Q: The target is a DUF427 domain-containing protein from Polyporales: MTVGINQHSAPDAVAFFWHNIMVKVSLSGTVLADSDDTITVEGNHYFPPDAVNAAALTPSTTHTTCPYKGVASYYNATLNGKTVVNDVAWYYPEPKEAANAIGGYVAFYKSKVDIDE

The starting binder is an antibody Fv: VH: DVQLQESGPSLVKPSQTLSLTCSVTGDSVTRNQWSWIRKFPGNRLEYMGFVYSDGSPVYNPSLKSRISITRDTSKNQYYLDLNSVTTEDTATYYCANRRTHYWGQGTLVTVSA VL: DIVLTQSPATLSVTPGNSVSLSCRASQSILTFLHWYQQKSHESPRLLIKYASTLMSGIPSRFSGSGSGTDFTLSINSVETEDFGMYFCQQAQEQPRTFGGGTKLEIK

The two are predicted to dock like this:
């Protein structure tokens, strides 16, 4: 998925897909998120926030801006009190209108985690 | 279709452990997330906790020193254990999946001497 | 914990009329709010997930709206089968919490 490169979310080009299929995110054997209620946008699985393992994620100081989705906030993966992966996940706490459907949902970088579906 | 059914004692004495079983049919306990919710007299609902598909639990912090949610994949069941109960734990206990679109019938547990 | 305040506590309505039930959150929960119906002697039934998404098999006379802190469940042309308790639940953060409920009863 080339979300960061092709983030121009012309309304007709951005699709939201709701799934009843279980998607699980793990890192080194620890579950980071687990849900059958995800939204797929540009090939990324967005998890409802209460399906995310809050004990394993800590806020990152990283923020990025998508002109169509808004400002993304990030999490680091923290295991046993130590940060093991920086900027493992992102979410849009205050999305712009085009991204209202995924506001507050959490997505994970595929290259940094294990995703099973 | 998916069905959930609670079973266990209807009466538990104070200081004892309340233990309930949820039997699941139509789905595997390893394929979904499974939760316990209780309804107190007076219609107050409390989400007690759930387990991820790998069995890892998440508990309501108000209960975390007393609650345990476990499962037996060979029986396709998951369990609630609530330690050191008081009369304030009297409630109807429900099992439900995380999406809460499948619920058991509920079982009233009274905590009384 | 996020507190959900439902109003009114009781709503009396004649079948055929339309009603709106309110749920207010103590802080923004974006769209992470669910609505349940519980009839006498039954388990709760999920009506609407994520503020506005109607669950399969729920009559189209039910609808949900709102985001942030203010949410509404609407029932157009109430049927006799709709009487019972209605609860909102936030699902933004653990622990999930419920509102105190609104009783919908026949006038």
């Amino acid at each position: 998925m080339t979300v960061g490169i092709n983030q121009h979310s012309a309304p007709d080009a951005v699709a939201f897909f709701w799934h009843n299929i279980m998607v699980k995110v793990s890192l080194s054997g620890t579950v980071l998120a687990d849900s059958d209620d995800t939204i797929t946008v540009e090939g990324n699985h967005y998890f409802p926030p209460d399906a995310v393992n809050a004990a394993a994620l800590t806020p990152s100081t990283t923020h990025t801006t998508c002109p169509y989705k808004g400002v993304a906030s990030y999490y680091n993966a923290t295991l046993n009190g130590k940060t093991v992966v920086n900027d493992v996940a992102w979410y849009y706490p205050e999305p712009k209108e085009a991204a209202n459907a995924i506001g507050g949902y959490v997505a994970f970088y595929k290259s940094k985690v294990d995703i099973d579906e | 279709d998916v069905q959930l059914q609670e079973s266990g004692p209807s009466l538990v004495k104070p200081s004892q452990t309340l233990s309930l079983t949820c039997s699941v049919t139509g789905d595997s306990v390893t394929r979904n997330q499974w939760s316990w919710i209780r309804k107190f007299p007076g219609n107050r609902l409390e989400y007690m906790g759930f387990v991820y598909s790998d069995g890892s639990p998440v508990y309501n912090p108000s209960l975390k020193s007393r609650i345990s949610i476990t499962r037996d994949t060979s029986k396709n069941q998951y369990y609630l254990d609530l330690n050191s109960v008081t009369t304030e734990d009297t409630a109807t206990y429900y099992c439900a999946n995380r999406r809460t679109h499948y619920w058991g019938q509920g079982t009233l547990v009274t905590v009384s001497a | 914990d996020i507190v959900l305040t439902q109003s009114p506590a009781t709503l009396s309505v004649t079948p055929g009329n339309s009603v709106s039930l309110s749920c207010r959150a103590s802080q923004s929960i974006l769209t992470f709010l669910h609505w349940y119906q519980q009839k006498s002697h039954e388990s709760p039934r999920l009506l609407i997930k994520y503020a506005s998404t109607l669950m399969s098999g729920i009559p189209s006379r039910f609808s949900g709206s709102g985001s942030g802190t203010d949410f509404t469940l609407s029932i157009n042309s109430v049927e006799t089968e709709d009487f019972g308790m209605y609860f909102c639940q936030q699902a933004q953060e653990q622990p999930r919490t419920f509102g105190g409920g609104t009783k919908l009863e026949i006038k």

Where does it sit on the target?

A: It covers an acidic patch formed by target Asp34, Asp36, Asp37 and Asp50, along with a less polar surface around target Pro48, Pro49, Gly104 and Tyr105. All structures and binding outcomes here are computed, not measured. Binder residues are marked HC for heavy chain or LC for light chain, and unmarked residues belong to the target. Numbering runs sequentially along each chain. Each round is compared with the parent sequence, the best design so far.

Q: HC Asn32 rests against target Met22. Imagine a version differing only by HC N32H. How would its affinity compare?

A: Predicted affinity is roughly unchanged, so the parent sequence stays. The histidine only grazes Met22 and Asp36, apparently adding little, and HC Arg99 loses a hydrogen bond to Asn20.

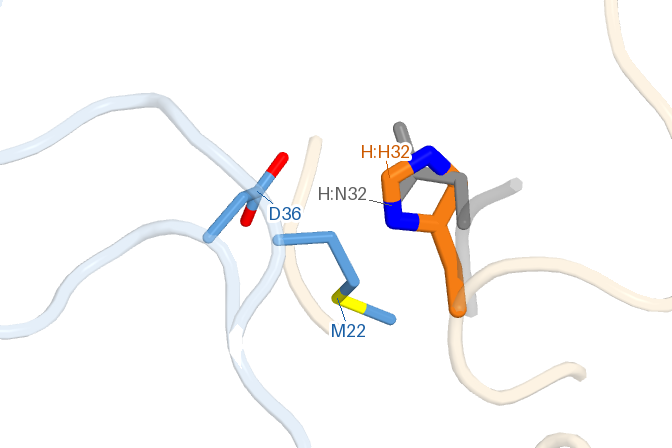
HC N32H near target Met22 and Asp36, with the old side chain gray, the new one orange and target residues blue. Here and below, any dashes link polar atoms that lie close in one sampled model; a bond that most other predictions lack is treated as absent in the text.

Q: LC Ala91 lightly brushes Pro49 and Asp50. Is LC A91G a help, a hindrance or neither?

A: A predicted help, and it is carried forward. Glycine also makes little contact, but LC Phe32 now reaches Pro48, LC Arg96 bonds to the Asp50 backbone, and HC Tyr52 trades Asp34 for Val52. Some other HC contacts disappear. Removing the methyl group may let neighbors settle more favorably.

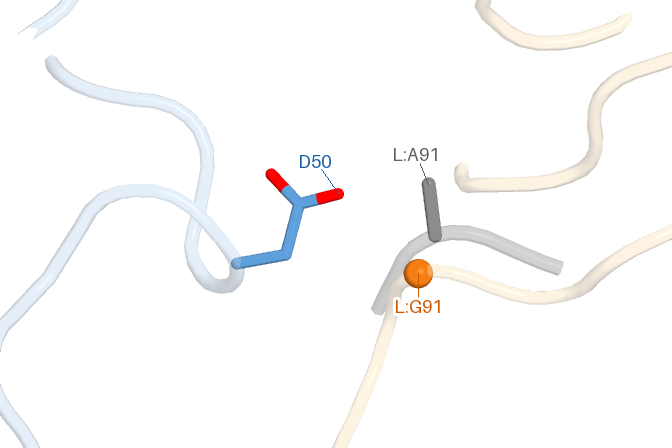
LC A91G beside target Asp50.

Q: HC Ser53 hydrogen-bonds to Asp34 through both backbone and side chain. Would HC S53K strengthen binding?

A: No, predicted binding weakens greatly, and no reliable pose emerges. Lysine might seem suited to an aspartate, but it may be too long here, or repelled by nearby Lys24.

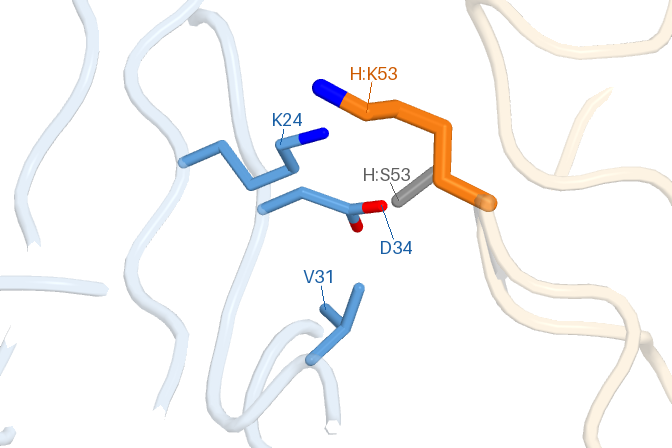
HC S53K laid onto the parent's pose, with target Lys24, Val31 and Asp34.

Q: LC Phe32 lies against Pro48, Pro49, Gly104 and Tyr105. Judge LC F32D: does binding drop?

A: Yes, it is predicted to drop sharply, leaving the binder's placement uncertain. Prolines and glycine offer a good surface for an aromatic ring, and probably little to compensate for burying a charge.

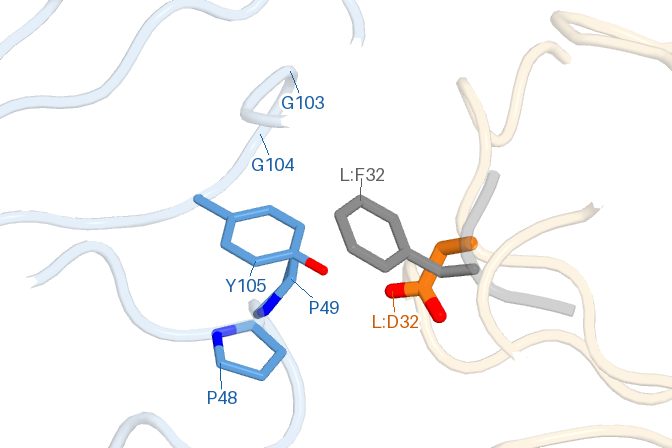
LC F32D with target Pro48, Pro49, Gly104 and Tyr105.

Q: HC Ser53 bonds to Asp34, while HC Arg98 forms salt bridges with Asp37 and Asp50. How would affinity compare with HC S53N and HC R98K together?

A: Predicted affinity is far lower, with no dependable pose. Lysine keeps the charge but may not span the aspartates as arginine does, and asparagine may crowd its site. Either mutation could be responsible.

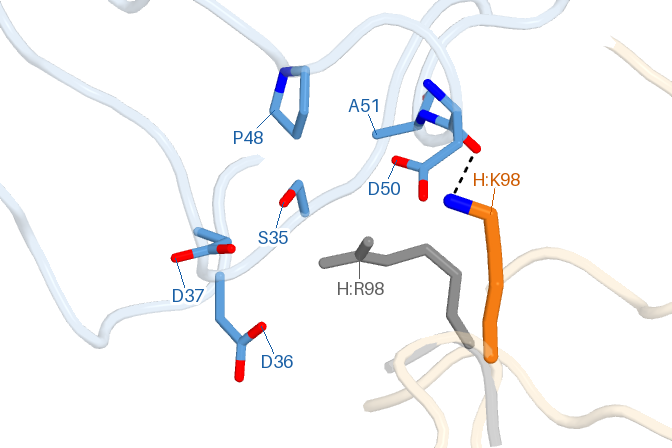
HC R98K among target Asp36, Asp37 and Asp50.

Q: LC Leu30 just skims Pro93, Gly103 and Gly104. What is your verdict on LC L30Y?

A: It helps predicted binding and joins the parent sequence. Tyrosine packs against those same residues and hydrogen-bonds to the Pro93 backbone. Its flat ring and polar tip plausibly suit loops whose backbone is exposed.

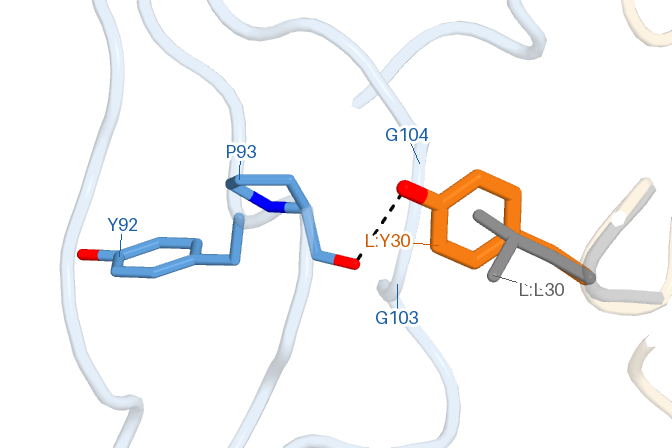
LC L30Y with target Tyr92, Pro93, Gly103 and Gly104.

Q: HC Ser53 still bonds to Asp34, and LC Gln92 scarcely reaches Pro49. If the binder carried HC S53I and LC Q92I, would it bind more strongly?

A: No, it is expected to bind more weakly. HC Ile53 packs against Met22, Lys24 and Asp34, and LC Ile92 against Pro49. However, HC Asn32 loses its Met22 packing and LC Arg96 its bond to the Asp50 backbone. Greasy bulk beside charged residues may be costly, though the two mutations are not separated.

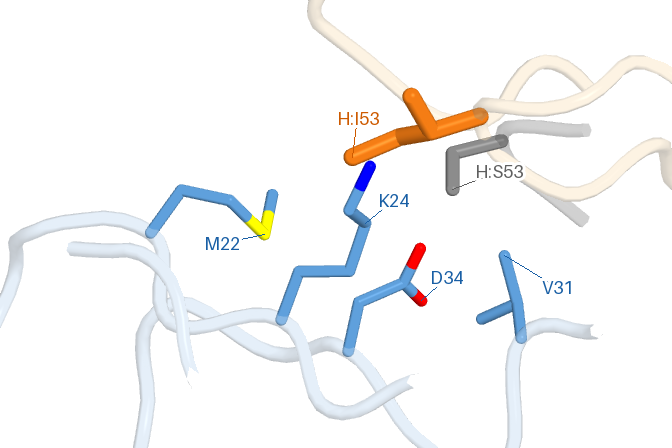
HC S53I with target Met22, Lys24, Val31 and Asp34.

Q: HC Tyr52 hydrogen-bonds to the backbone of Val52 and Asn53 and leans on Asn53. Does binding drop with HC Y52W?

A: No, predicted binding climbs, and the mutation is kept. Tryptophan gives up those hydrogen bonds but spreads across Ala51, Val52 and Asn53, suggesting that broad coverage matters more here than the hydroxyl.

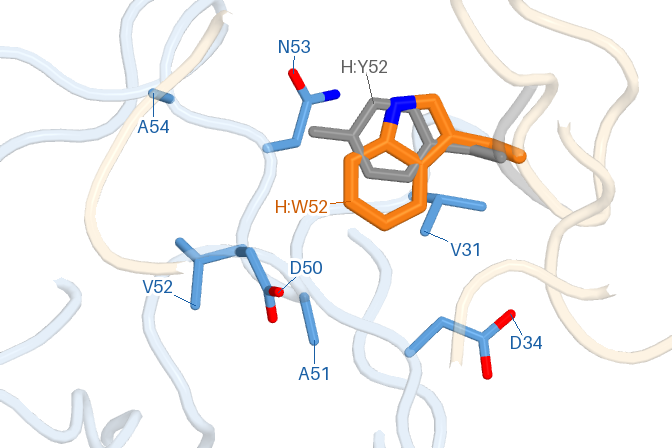
HC Y52W with target Val31, Ala51, Val52 and Asn53.

Q: With HC Trp52 covering that stretch, imagine HC W52A. How does affinity compare?

A: Computed affinity is much lower. Alanine keeps no consistent target contact, and hydrogen bonds from HC Asp54 to the Val31 backbone and from LC Gly91 to the Asp50 backbone vanish. The large ring seems to steady the wider interface.

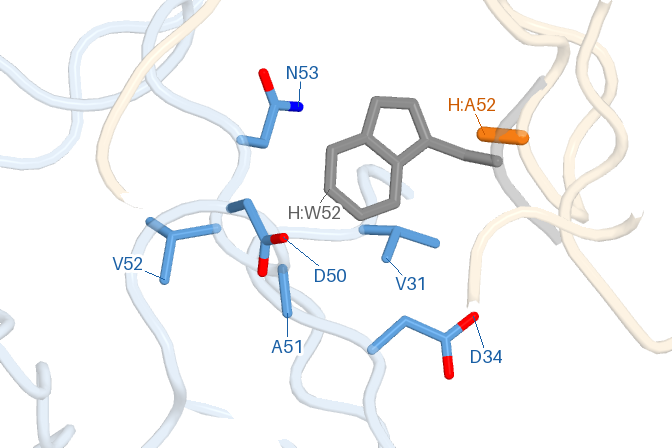
HC W52A with target Val31, Asp50, Ala51, Val52 and Asn53.

Q: LC Phe32 still sits on Pro48, Pro49, Gly104 and Tyr105. Does LC F32Y help, hinder or do neither?

A: It is a major hindrance in the prediction, which finds no trustworthy pose. Only a hydroxyl is added, so the ring's tip may lack room or a polar partner.

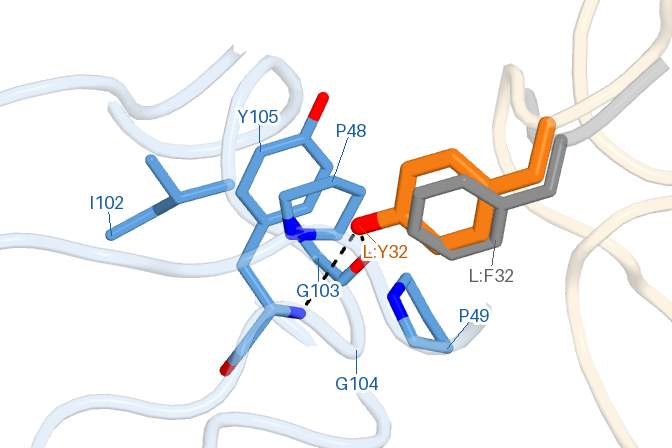
LC F32Y with target Pro48, Pro49, Ile102 and Tyr105.

Q: LC Tyr30 bonds to the Pro93 backbone and covers Pro93, Gly103 and Gly104. Would the reversal LC Y30L strengthen binding?

A: No, modelled binding weakens instead. Leucine loses the hydrogen bond and merely brushes the glycines, supporting the idea that this position benefits from tyrosine's reach.

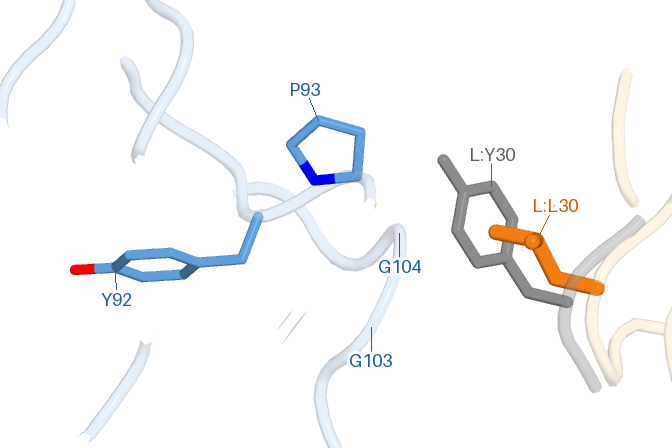
LC Y30L with target Pro93, Gly103 and Gly104.

Q: Judge LC F32W, which replaces the ring contacting Pro48, Pro49, Gly104 and Tyr105. Does binding fall?

A: Yes, predicted binding falls steeply. Tryptophan holds only Pro49, while LC Tyr30 loses its packing against the glycines and LC Gly91 its backbone bond to Asp50. The larger ring probably pries its neighbors away.

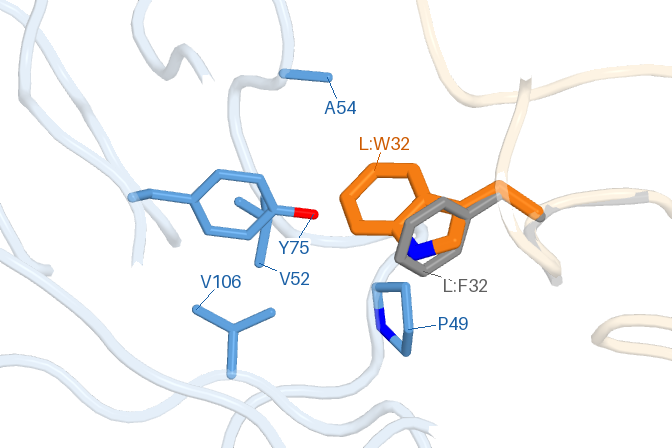
LC F32W, with the parent binder laid onto the variant's pose, near target Pro49, Ala54 and Tyr75.

Q: HC Asn32 contacts Met22, and LC Tyr30 engages Pro93, Gly103 and Gly104. How would affinity compare with HC N32L plus LC Y30L?

A: It is predicted to be comparable, so neither is adopted. LC Leu30 again makes only faint contact, but HC Leu32 packs against Met22, Asp34 and Ser35, and its backbone bonds to Asp34. HC Arg31 gains Met22, HC Arg98 switches its salt bridge from Asp50 to Asp36, and LC Arg96 loses its bridge to Asp50. Since LC Y30L alone sets this parent back, HC N32L appears to compensate.

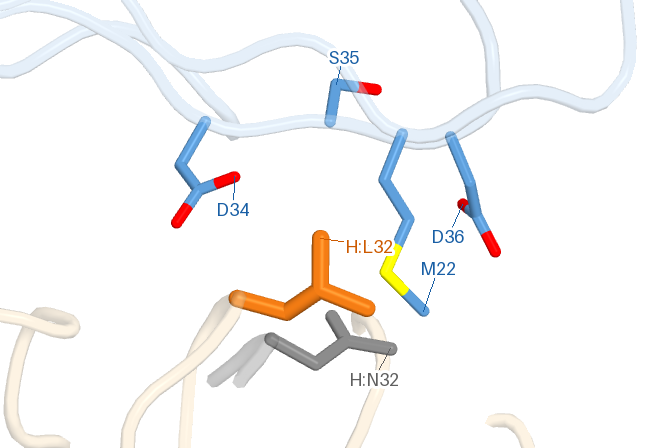
HC N32L with target Met22, Asp34, Ser35 and Asp36.

Q: Back at LC Phe32, against Pro48, Pro49, Gly104 and Tyr105, what is your verdict on LC F32R?

A: A severe hindrance to predicted binding, with no convincing placement. Despite the acidic residues elsewhere, this spot seems to need a compact nonpolar ring rather than a positive charge.

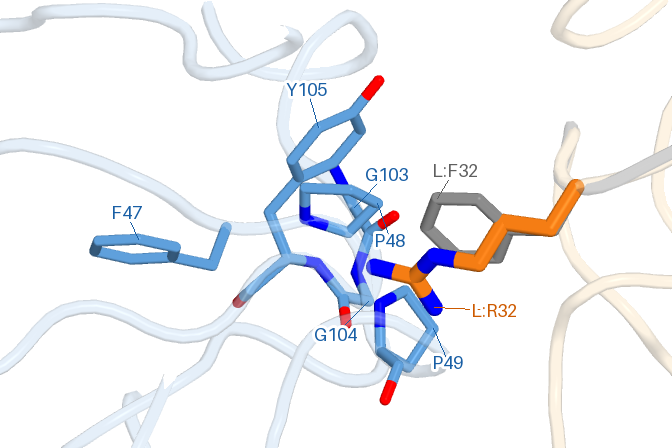
LC F32R laid onto the parent's pose, with target Pro48, Pro49, Gly104 and Tyr105.

Q: LC Gln92 grazes Pro49, and LC Arg96 packs against Asp50 and forms a salt bridge with it. Would LC Q92K with LC R96L make binding stronger?

A: Yes, it is predicted to get stronger, and both enter the parent sequence. Yet LC Lys92 hardly meets Pro49, LC Leu96 only skims Asp50, and HC Ser53 loses its hydrogen bond to Asp34. The contacts do not explain the gain, and neither mutation can be credited alone.

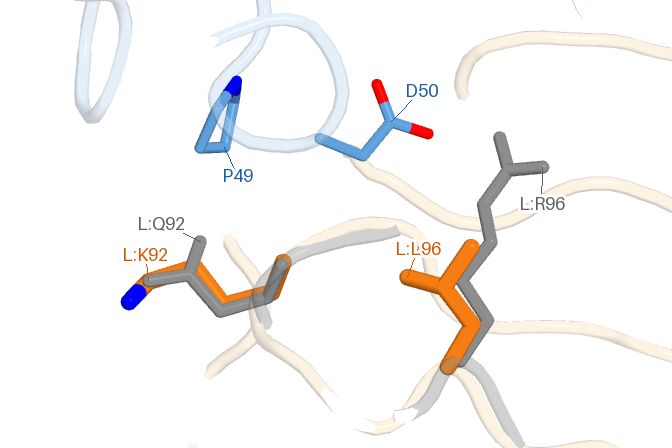
LC R96L and LC Q92K with target Pro49 and Asp50.

Q: In this parent sequence, LC Phe32 keeps the same partners. Does binding drop with LC F32Y now?

A: Yes, the computed drop is again large. The pose shifts, with tyrosine packing against Pro49 and Ala54 and hydrogen-bonding to Tyr75. HC Arg31 gains contacts, but HC Trp52 leaves Ala51 and Val52, and HC Asp54 loses its Val31 bond. Accommodating the hydroxyl apparently costs better contacts elsewhere.

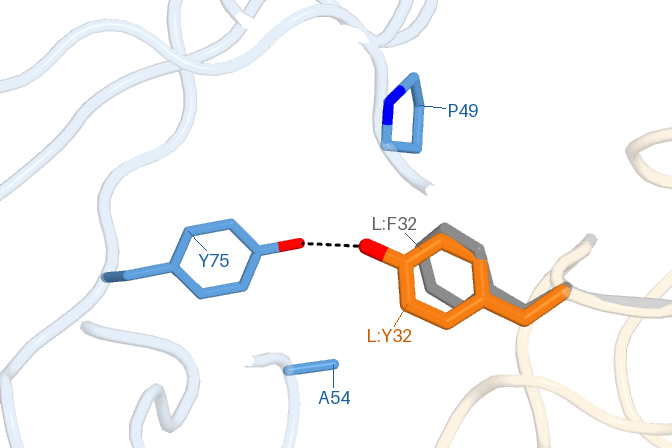
LC F32Y, with the parent binder laid onto the variant's pose, near target Pro49, Ala54 and Tyr75.

Q: LC Gly91 makes a backbone-to-backbone hydrogen bond with Asp50. Imagine LC G91F: how would affinity compare?

A: Predicted affinity is lower. Phenylalanine packs against Asp50 in place of that bond, and HC Trp52 and HC Asp54 lose interactions with Val31. As glycine also outperforms alanine, a side chain here probably obstructs close approach.

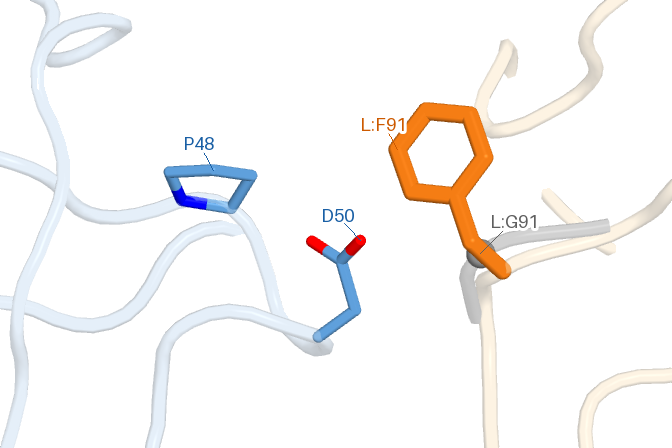
LC G91F with target Pro48 and Asp50.

Q: HC Asn32 now only brushes Met22 and Asp34. Is HC N32G a help, a hindrance or neither?

A: Neither, by the prediction, and the parent sequence stands. Glycine makes the same faint contacts, suggesting that the asparagine side chain contributes little.

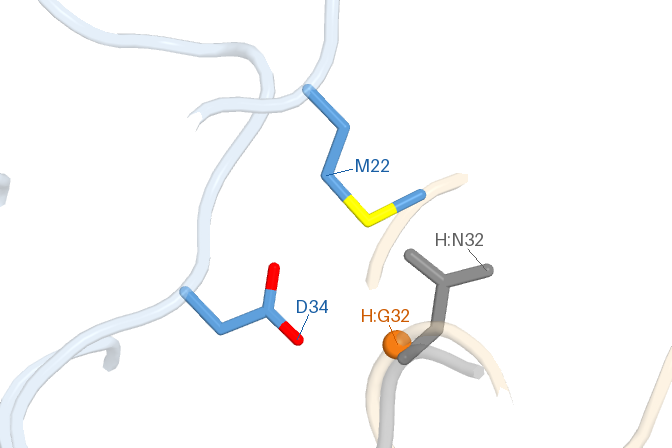
HC N32G with target Met22 and Asp34.

Q: Which design is best overall?

A: The one carrying HC Y52W with LC L30Y, LC A91G, LC Q92K and LC R96L. Its interface is modelled with confidence, and its predicted binding is far better than the starting binder's. Its sequence is: VH: DVQLQESGPSLVKPSQTLSLTCSVTGDSVTRNQWSWIRKFPGNRLEYMGFVWSDGSPVYNPSLKSRISITRDTSKNQYYLDLNSVTTEDTATYYCANRRTHYWGQGTLVTVSA VL: DIVLTQSPATLSVTPGNSVSLSCRASQSIYTFLHWYQQKSHESPRLLIKYASTLMSGIPSRFSGSGSGTDFTLSINSVETEDFGMYFCQQGKEQPLTFGGGTKLEIK

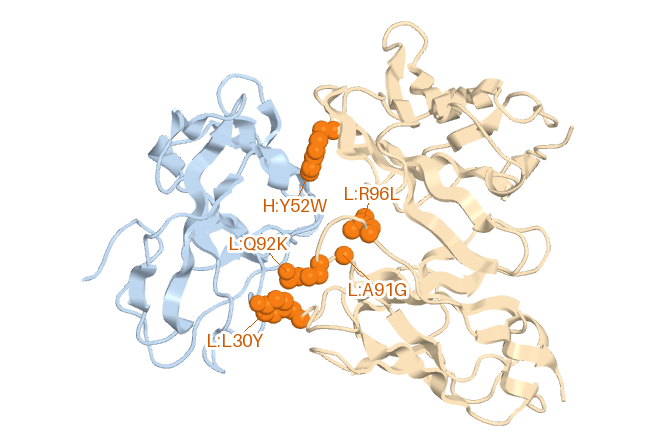
The whole final complex, with the target pale blue, the binder pale orange and side chains that differ from the start as orange spheres.

Q: What does this target want from a binder?

A: The predictions favor aromatic side chains matched to their surfaces: HC Trp52 across Val31 and Ala51 through Asn53, LC Tyr30 on Pro93, Gly103 and Gly104, and LC Phe32 on Pro48, Pro49, Gly104 and Tyr105. They also favor LC Gly91, whose backbone meets that of Asp50.

Around the acidic patch, the best model pairs HC Arg98 with Asp50, HC Arg99 with Asp36, and LC Lys49 and LC Tyr50 with Asp37. HC Gln33 and HC Asp54 bond to the backbone of Asp34 and Val31 respectively. No round isolates the worth of these residues. Not every salt bridge is needed, since LC Arg96 can give way to leucine, at least alongside LC Q92K, and HC Asn32 tolerates change.

The predictions argue against replacing LC Phe32, even with another aromatic, and against shrinking HC Trp52 or enlarging LC Gly91. HC Ser53 is probably best left small, as every variant with a larger residue there is predicted to bind more weakly.